# Mutations in a minibinder against a Mesorhizobium MalT-like TPR protein

The target is a MalT-like TPR region domain-containing protein from an unclassified Mesorhizobium, and the sequence used here may be a single domain of it. Its binding site is built from helices and adjoining loops, with aromatic and aliphatic side chains lying among polar and positively charged ones. The binder is an 89-residue minibinder that meets this surface mainly through its second and third helices.

Target sequence: MKGSSLFLLRRYSEAVGSYQKAGDQFFIHPFLAAAYAHLGETQKARAEVQEALIRKHDLTIRLISRLPFAHQVDLELFTSGFRKAGFPA

Starting binder sequence: SLSLLEIAKLAVKYLKSGDYEKFTDIEREFISYALENLADLPKEVLKAVEKVFEAMLDKYGSEDEYSKKNVNALIKAFKELAEAVKKAQ

Folding the sequences together gives this model.
Amino acid sequence: MKGSSLFLLRRYSEAVGSYQKAGDQFFIHPFLAAAYAHLGETQKARAEVQEALIRKHDLTIRLISRLPFAHQVDLELFTSGFRKAGFPA
Amino acid sequence: SLSLLEIAKLAVKYLKSGDYEKFTDIEREFISYALENLADLPKEVLKAVEKVFEAMLDKYGSEDEYSKKNVNALIKAFKELAEAVKKAQ
Repeated sequence: MKGSSLFLLRRYSEAVGSYQKAGDQFFIHPFLAAAYAHLGETQKARAEVQEALIRKHDLTIRLISRLPFAHQVDLELFTSGFRKAGFPA
Repeated sequence: SLSLLEIAKLAVKYLKSGDYEKFTDIEREFISYALENLADLPKEVLKAVEKVFEAMLDKYGSEDEYSKKNVNALIKAFKELAEAVKKAQ
């Protein structure tokens, strides 16, 4: 259970490019928002938050944080990214 | 590491048997798989992955996480994921 925490930190720029190619799936918008936020792309991150909330209006950091992530560092990277991007608490 | 088809099949198995501790382990595998592989999945598989995430978030947003409604929605989502993966092979 070792790979995923390093994946997110090292692959933000690659992740953005990849997610943009993969399509317009609901769950991609929170991941894009977090990746843009960690890259300092604040306006793009906020745009992805809005797209996610259009698809699921009750989406919050607290709800996402209930998902059973394998590694605490992954959860912390996502929640810090979600907060920076402007997801509701 | 489990394949996406194995994840879907085990999810249905444990949901039907009521082994929710093992199902939570499968949710963890699913999240790890998605974090590492989304860019490489065919469109139909990505749609099914999206439906699984939606069902998981609906469950975690519920007062009764393993209500009959939530269990049935998750079984449906993971069965559709298994079918999408098989068709893409």

None of these binders has been made or assayed, so all structures and binding effects are computed. Each mutant is built on, and compared with, the working design, meaning the best design up to that point.

## Helix 2 of the binder

The first mutant changes L to Q at position 38, and its predicted affinity is about the same as that of the starting design. The leucine lies against target Y19 and F27. Glutamine keeps that packing, extends it to target A22 and I28, and hydrogen-bonds to the backbone of target S18. Nearby, binder E36 bonds to the backbone of target S5 and binder A39 meets target K21, while binder L35 leaves target F69. The new bonds may only repay the cost of taking polar groups out of water. The starting design remains the working design.

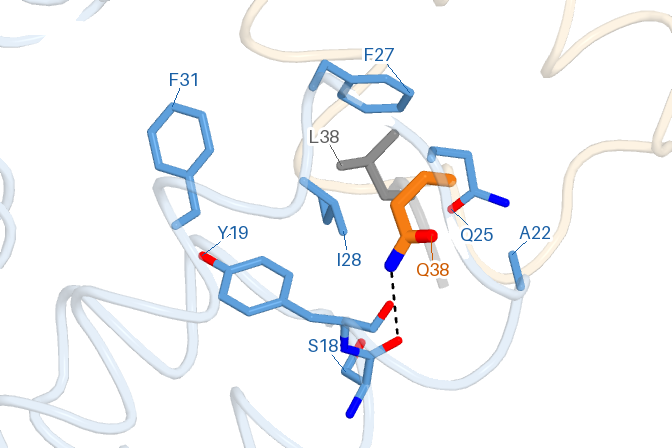
L to Q at binder position 38 near target S18, Y19, A22, F27 and I28, with the old side chain gray, the new one orange and target residues blue. In every panel, a dashed line is a polar contact in that particular model; only those that persist from model to model count as bonds in the text.

With I to F at position 31, the mutant is expected to bind about as well as the working design. Isoleucine rests on target L67, P68 and F69, and the larger ring keeps these partners while reaching the target's F31. Among several shifts around it, binder F53 gains target L67, but binder M56 loses it and binder T24 loses target P68. The extra bulk seems to redistribute hydrophobic packing without improving it, and I31 stays.

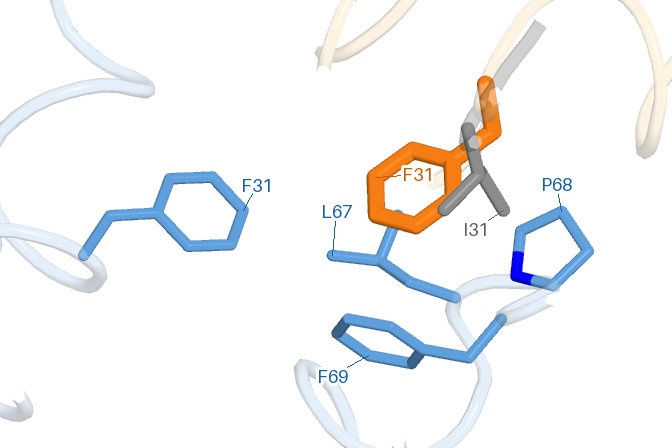
I to F at binder position 31, with target F31, L67, P68 and F69.

E to Y at position 36 leaves predicted affinity essentially unchanged. The glutamate has no persistent partner in the working design, whereas tyrosine lies against target S5 and L8, and binder N37 comes to touch target K2. These contacts may be too peripheral to matter, and the mutation is not kept.

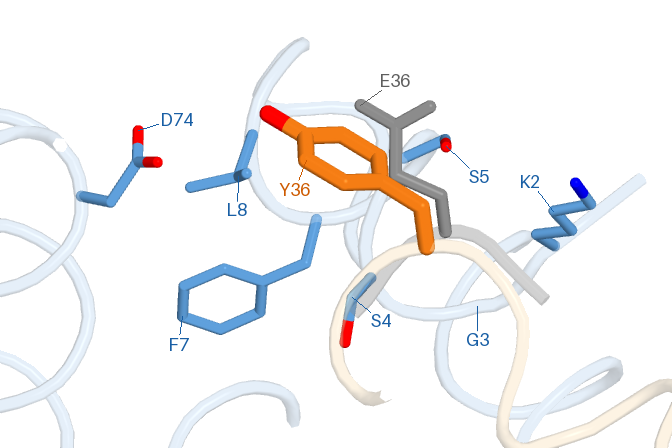
E to Y at binder position 36, with target K2, S4, S5, F7 and L8.

Predicted affinity is also level after R to Q at position 28. Both side chains rest on target A70, whose methyl group offers no partner for a charge. The contact probably needs only the aliphatic stem that the two residues share. R28 is retained.

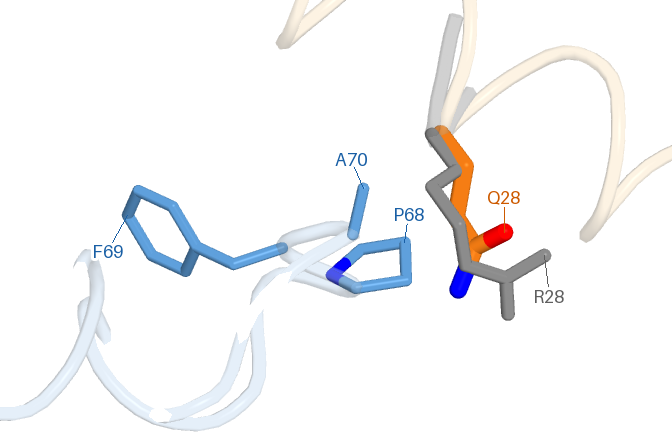
R to Q at binder position 28, with target P68, F69 and A70.

## Around target Q25, F26 and R66 to A70

E to Q at position 65, in the loop after binder helix 3, gives a mutant expected to be neither a stronger nor a weaker binder. Glutamate forms a salt bridge with target R66, which the neutral amide only grazes. Ion pairs exposed to water often contribute little, and that may be the case here. The working design keeps E65.

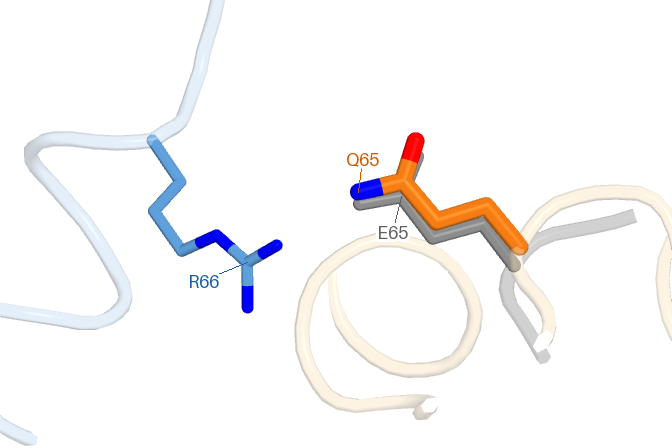
E to Q at binder position 65, with target R66.

Changing E to A at position 54 in helix 3 makes no clear difference to predicted affinity. The glutamate leans on target F26, but alanine is too short for lasting contact, and binder L35 also parts from target F69. Neither contact appears essential, and the mutation is set aside.

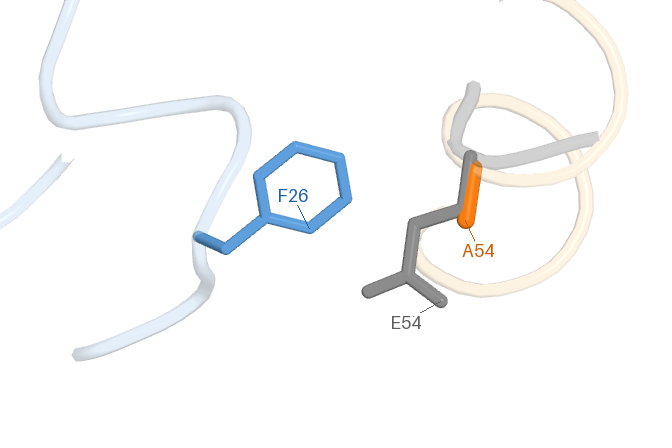
E to A at binder position 54, with target F26.

For S to D at position 32, back in helix 2, predicted affinity holds steady. Serine only brushes target A70, and aspartate finds no regular partner, so its charge presumably stays in water. Elsewhere, binder E36 bonds to the backbone of target S5 and binder F53 reaches target F26, without evident benefit. S32 stays.

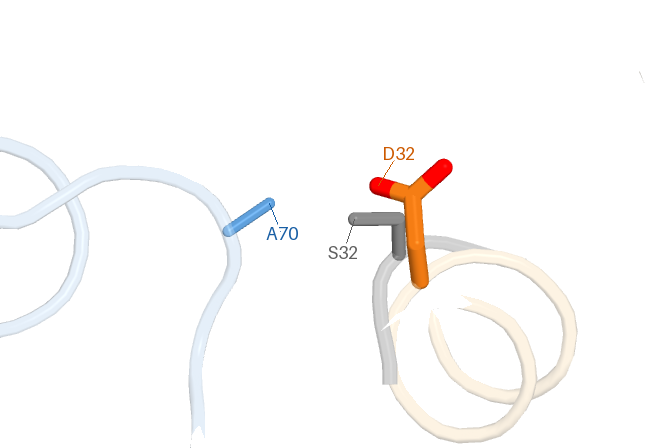
S to D at binder position 32, with target A70.

The mutant with Y to W at position 60, in helix 3, is expected to be a much weaker binder. Tyrosine packs against target R66, L67 and P68, while its backbone hydrogen-bonds to R66. Tryptophan preserves all of this, so the differences lie elsewhere. Binder T24 loses target P68, binder L35 loses target F69, and the salt bridge from binder E50 to target R55 breaks, while binder L38, A39 and F53 pick up target A22, K21 and L67, respectively.

The larger indole may alter how the binder sits, but these contacts do not fully explain so large a drop, since the T24 and L35 losses are tolerated in earlier mutants. The working design keeps Y60.

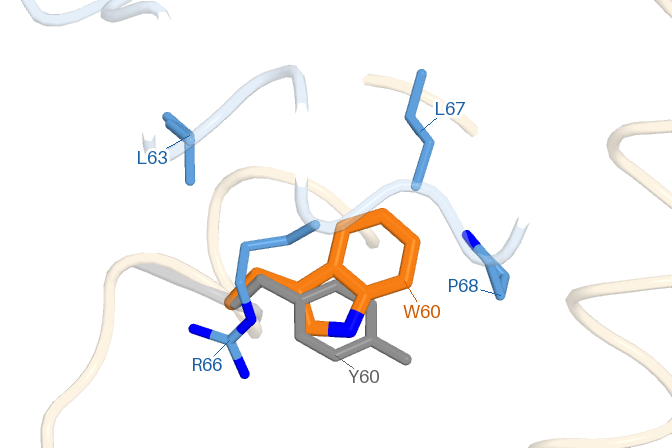
Y to W at binder position 60, with target L63, R66, L67 and P68.

After K to N at position 47, also in helix 3, predicted affinity is much as before. Lysine hardly reaches target Q25, whereas asparagine hydrogen-bonds to it. Both amides could bond to water instead, which may be why pairing them earns so little. The mutation is not adopted.

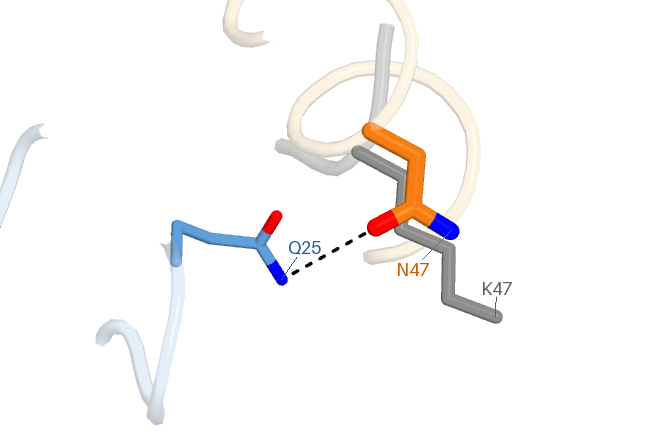
K to N at binder position 47, with target Q25.

S to F at position 32 yields a binder of similar expected strength. In place of serine's faint contact with target A70, the ring settles against target F69. Binder A39 and F53 gain target K21 and F26, but binder L35 loses target F69 and binder R28 loses target A70. The aromatic contact seems to replace existing packing, and S32 is again retained. Small polar, acidic and aromatic residues all fare alike here.

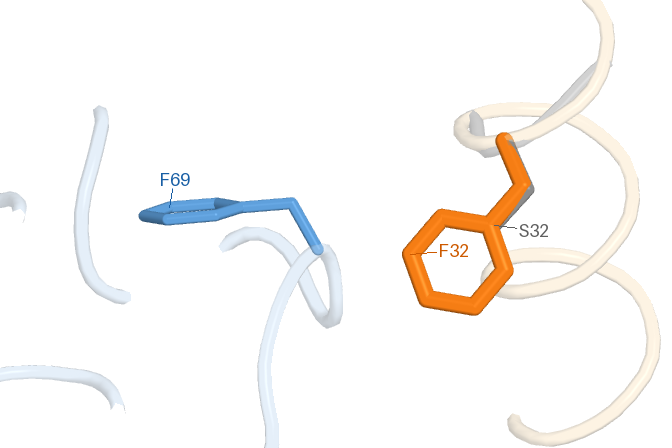
S to F at binder position 32, with target F69 and the old binder laid onto the new pose.

## Helix 3 of the binder

E to P at position 50 has no appreciable effect on predicted affinity. Glutamate packs against target Q25, F26 and F27, hydrogen-bonds to the F26 backbone and forms a salt bridge with target R55. Proline retains only the packing on Q25 and F27. Because it gives up both polar interactions and also tends to strain a helix, the even result suggests that glutamate carries some offsetting cost. The working design is unchanged.

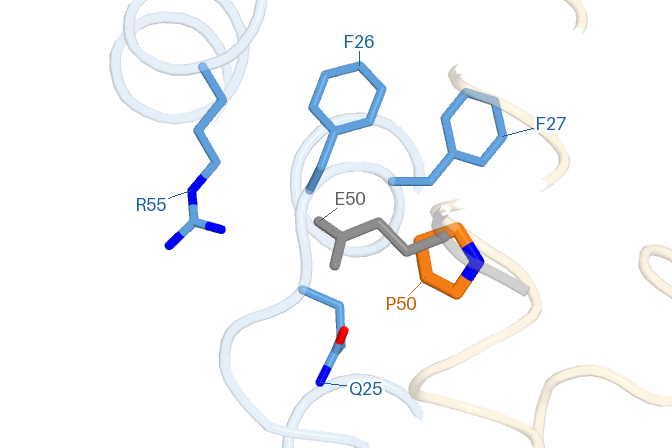
E to P at binder position 50, with target Q25, F26, F27 and R55.

With K to R at position 47, expected binding strength stays where it was. Arginine, like lysine, makes only glancing contact with target Q25, so one long cation replaces another with little for either to do. K47 remains.

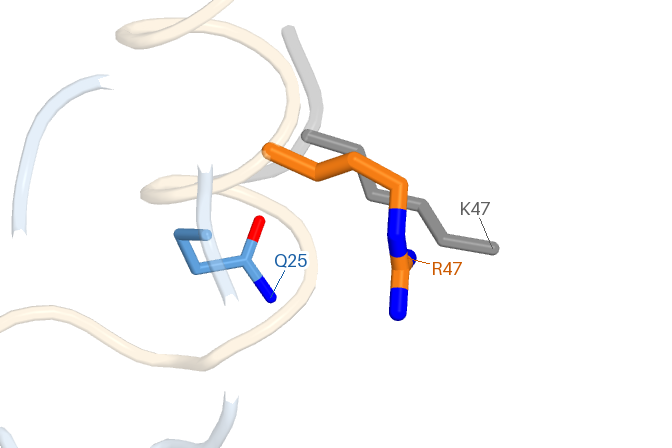
K to R at binder position 47, with target Q25.

The mutant with E to S at position 50 is expected to be a stronger binder. Serine keeps the hydrogen bond to the backbone of target F26 and the packing on target F27, while giving up glutamate's other packing and its salt bridge with target R55. Binder F53 gains target L67, and binder L46 loses target Q25.

A plausible reading is that this spot suits a compact residue that can bond to the target's main chain. Glutamate makes the bond but brings bulk and charge close to aromatic rings, and proline is compact but lacks the bond. Serine meets both needs, and this mutant becomes the working design.

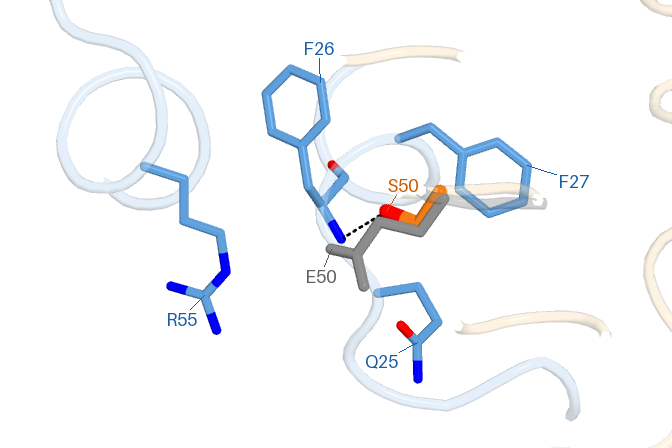
E to S at binder position 50, with target Q25, F26, F27 and R55.

On this background, E to M at position 54 leaves predicted affinity about equal. Methionine keeps glutamate's contact with target F26 and also lies along target K56. Together with the alanine mutant, this suggests that the amount of packing at position 54 matters little. E54 is kept.

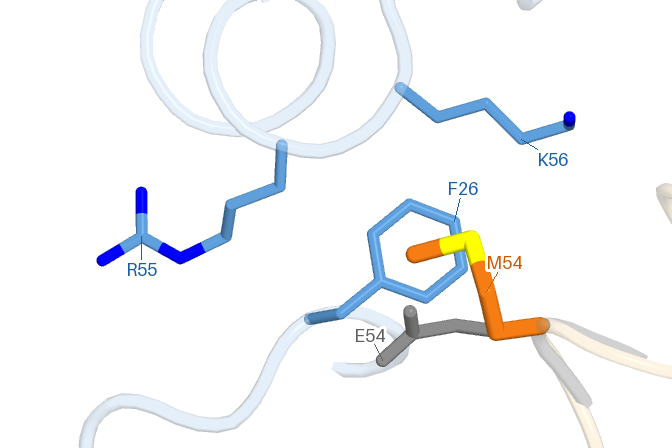
E to M at binder position 54, with target F26, R55 and K56.

Predicted affinity is far lower with L to R at position 57. Leucine sits among target F26, L63, L67 and the side chain of K56, a largely hydrophobic setting. The arginine mutant cannot be placed on the target with confidence, so its contacts are unknown. A likely cause is that a long, positively charged residue fits poorly among nonpolar groups and beside a lysine. L57 stays.

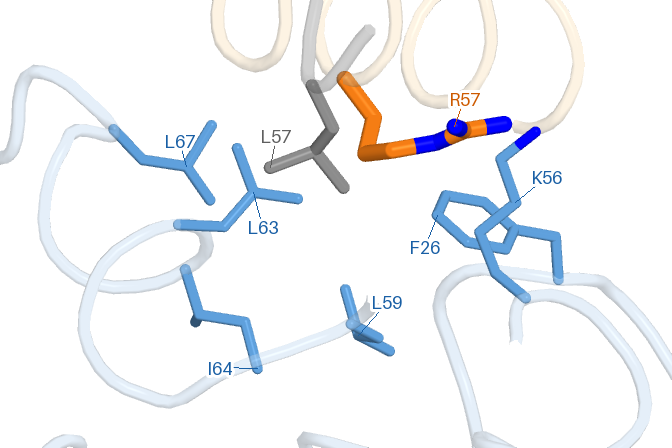
L to R at binder position 57, with target F26, K56, L59, L63, I64 and L67.

## Helix 2 and the loop after helix 3

L to Q at position 38, now made alongside S50, gives higher predicted affinity than the working design. Leucine here touches target Y19, F27 and I28. Glutamine keeps these contacts and hydrogen-bonds to both the backbone and the side chain of target S18. Binder E36 likewise bonds to the backbone and side chain of target S5. Binder L35 moves from target S4 and F69 to target F27, which binder S50 no longer packs against.

The same mutation makes no clear difference alongside E50, where the new bonds reach only the backbones of these target serines. The smaller residue at position 50 may allow a seating in which the polar groups are more fully satisfied. This mutant, carrying Q38 and S50, becomes the working design.

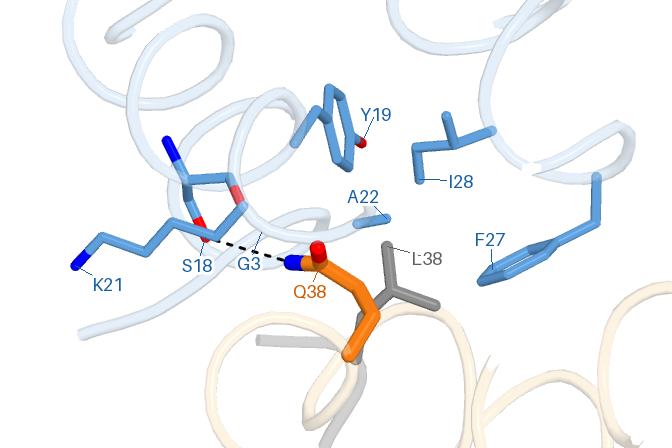
L to Q at binder position 38, with target S18, Y19, K21, A22, F27 and I28.

E to L at position 65 produces a mutant expected to bind about as strongly as the working design. The salt bridge with target R66 disappears, and leucine scarcely meets the arginine. As with glutamine, the ion pair seems dispensable and nothing useful replaces it. E65 is retained.

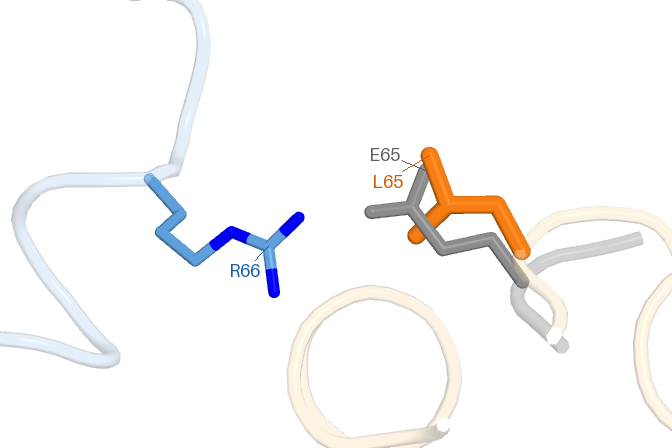
E to L at binder position 65, with target R66.

## The whole interface

The best design overall carries E to S at position 50 and L to Q at position 38. Its predicted affinity is far higher than that of the starting design, and its interface is modelled with confidence.

Final binder sequence: SLSLLEIAKLAVKYLKSGDYEKFTDIEREFISYALENQADLPKEVLKAVSKVFEAMLDKYGSEDEYSKKNVNALIKAFKELAEAVKKAQ

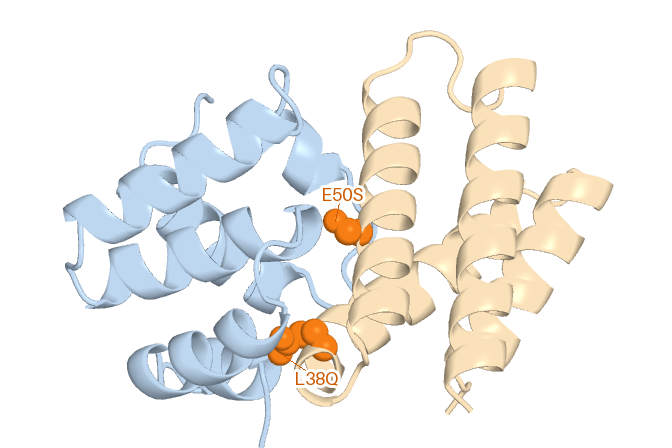
The final complex, with the target pale blue, the binder pale orange and the side chains that differ from the start as orange spheres.

The predictions favor a hydrophobic center with well-placed, neutral hydrogen-bonding residues beside it. Binder L57 sits among target F26, L59, L63 and L67, and binder Y60 covers target R66 to P68. Leucine and tyrosine are the preferred residues here, and arginine at 57 and tryptophan at 60 are the substitutions to avoid. Binder I31, L35, L46, V49, F53 and M56 supply further nonpolar packing, largely around target F27 and L67, though only I31 is varied.

At binder position 50, the predictions favor a small polar side chain, with serine bonding to the backbone of target F26 and F27 in the final model. With serine in place, they favor glutamine at binder position 38, long enough to pack on target Y19, F27 and I28 while bonding to S18. Binder positions 28, 31, 32, 36, 47, 54 and 65 tolerate the substitutions tried, and extra bulk or salt bridges there offer no clear predicted gain.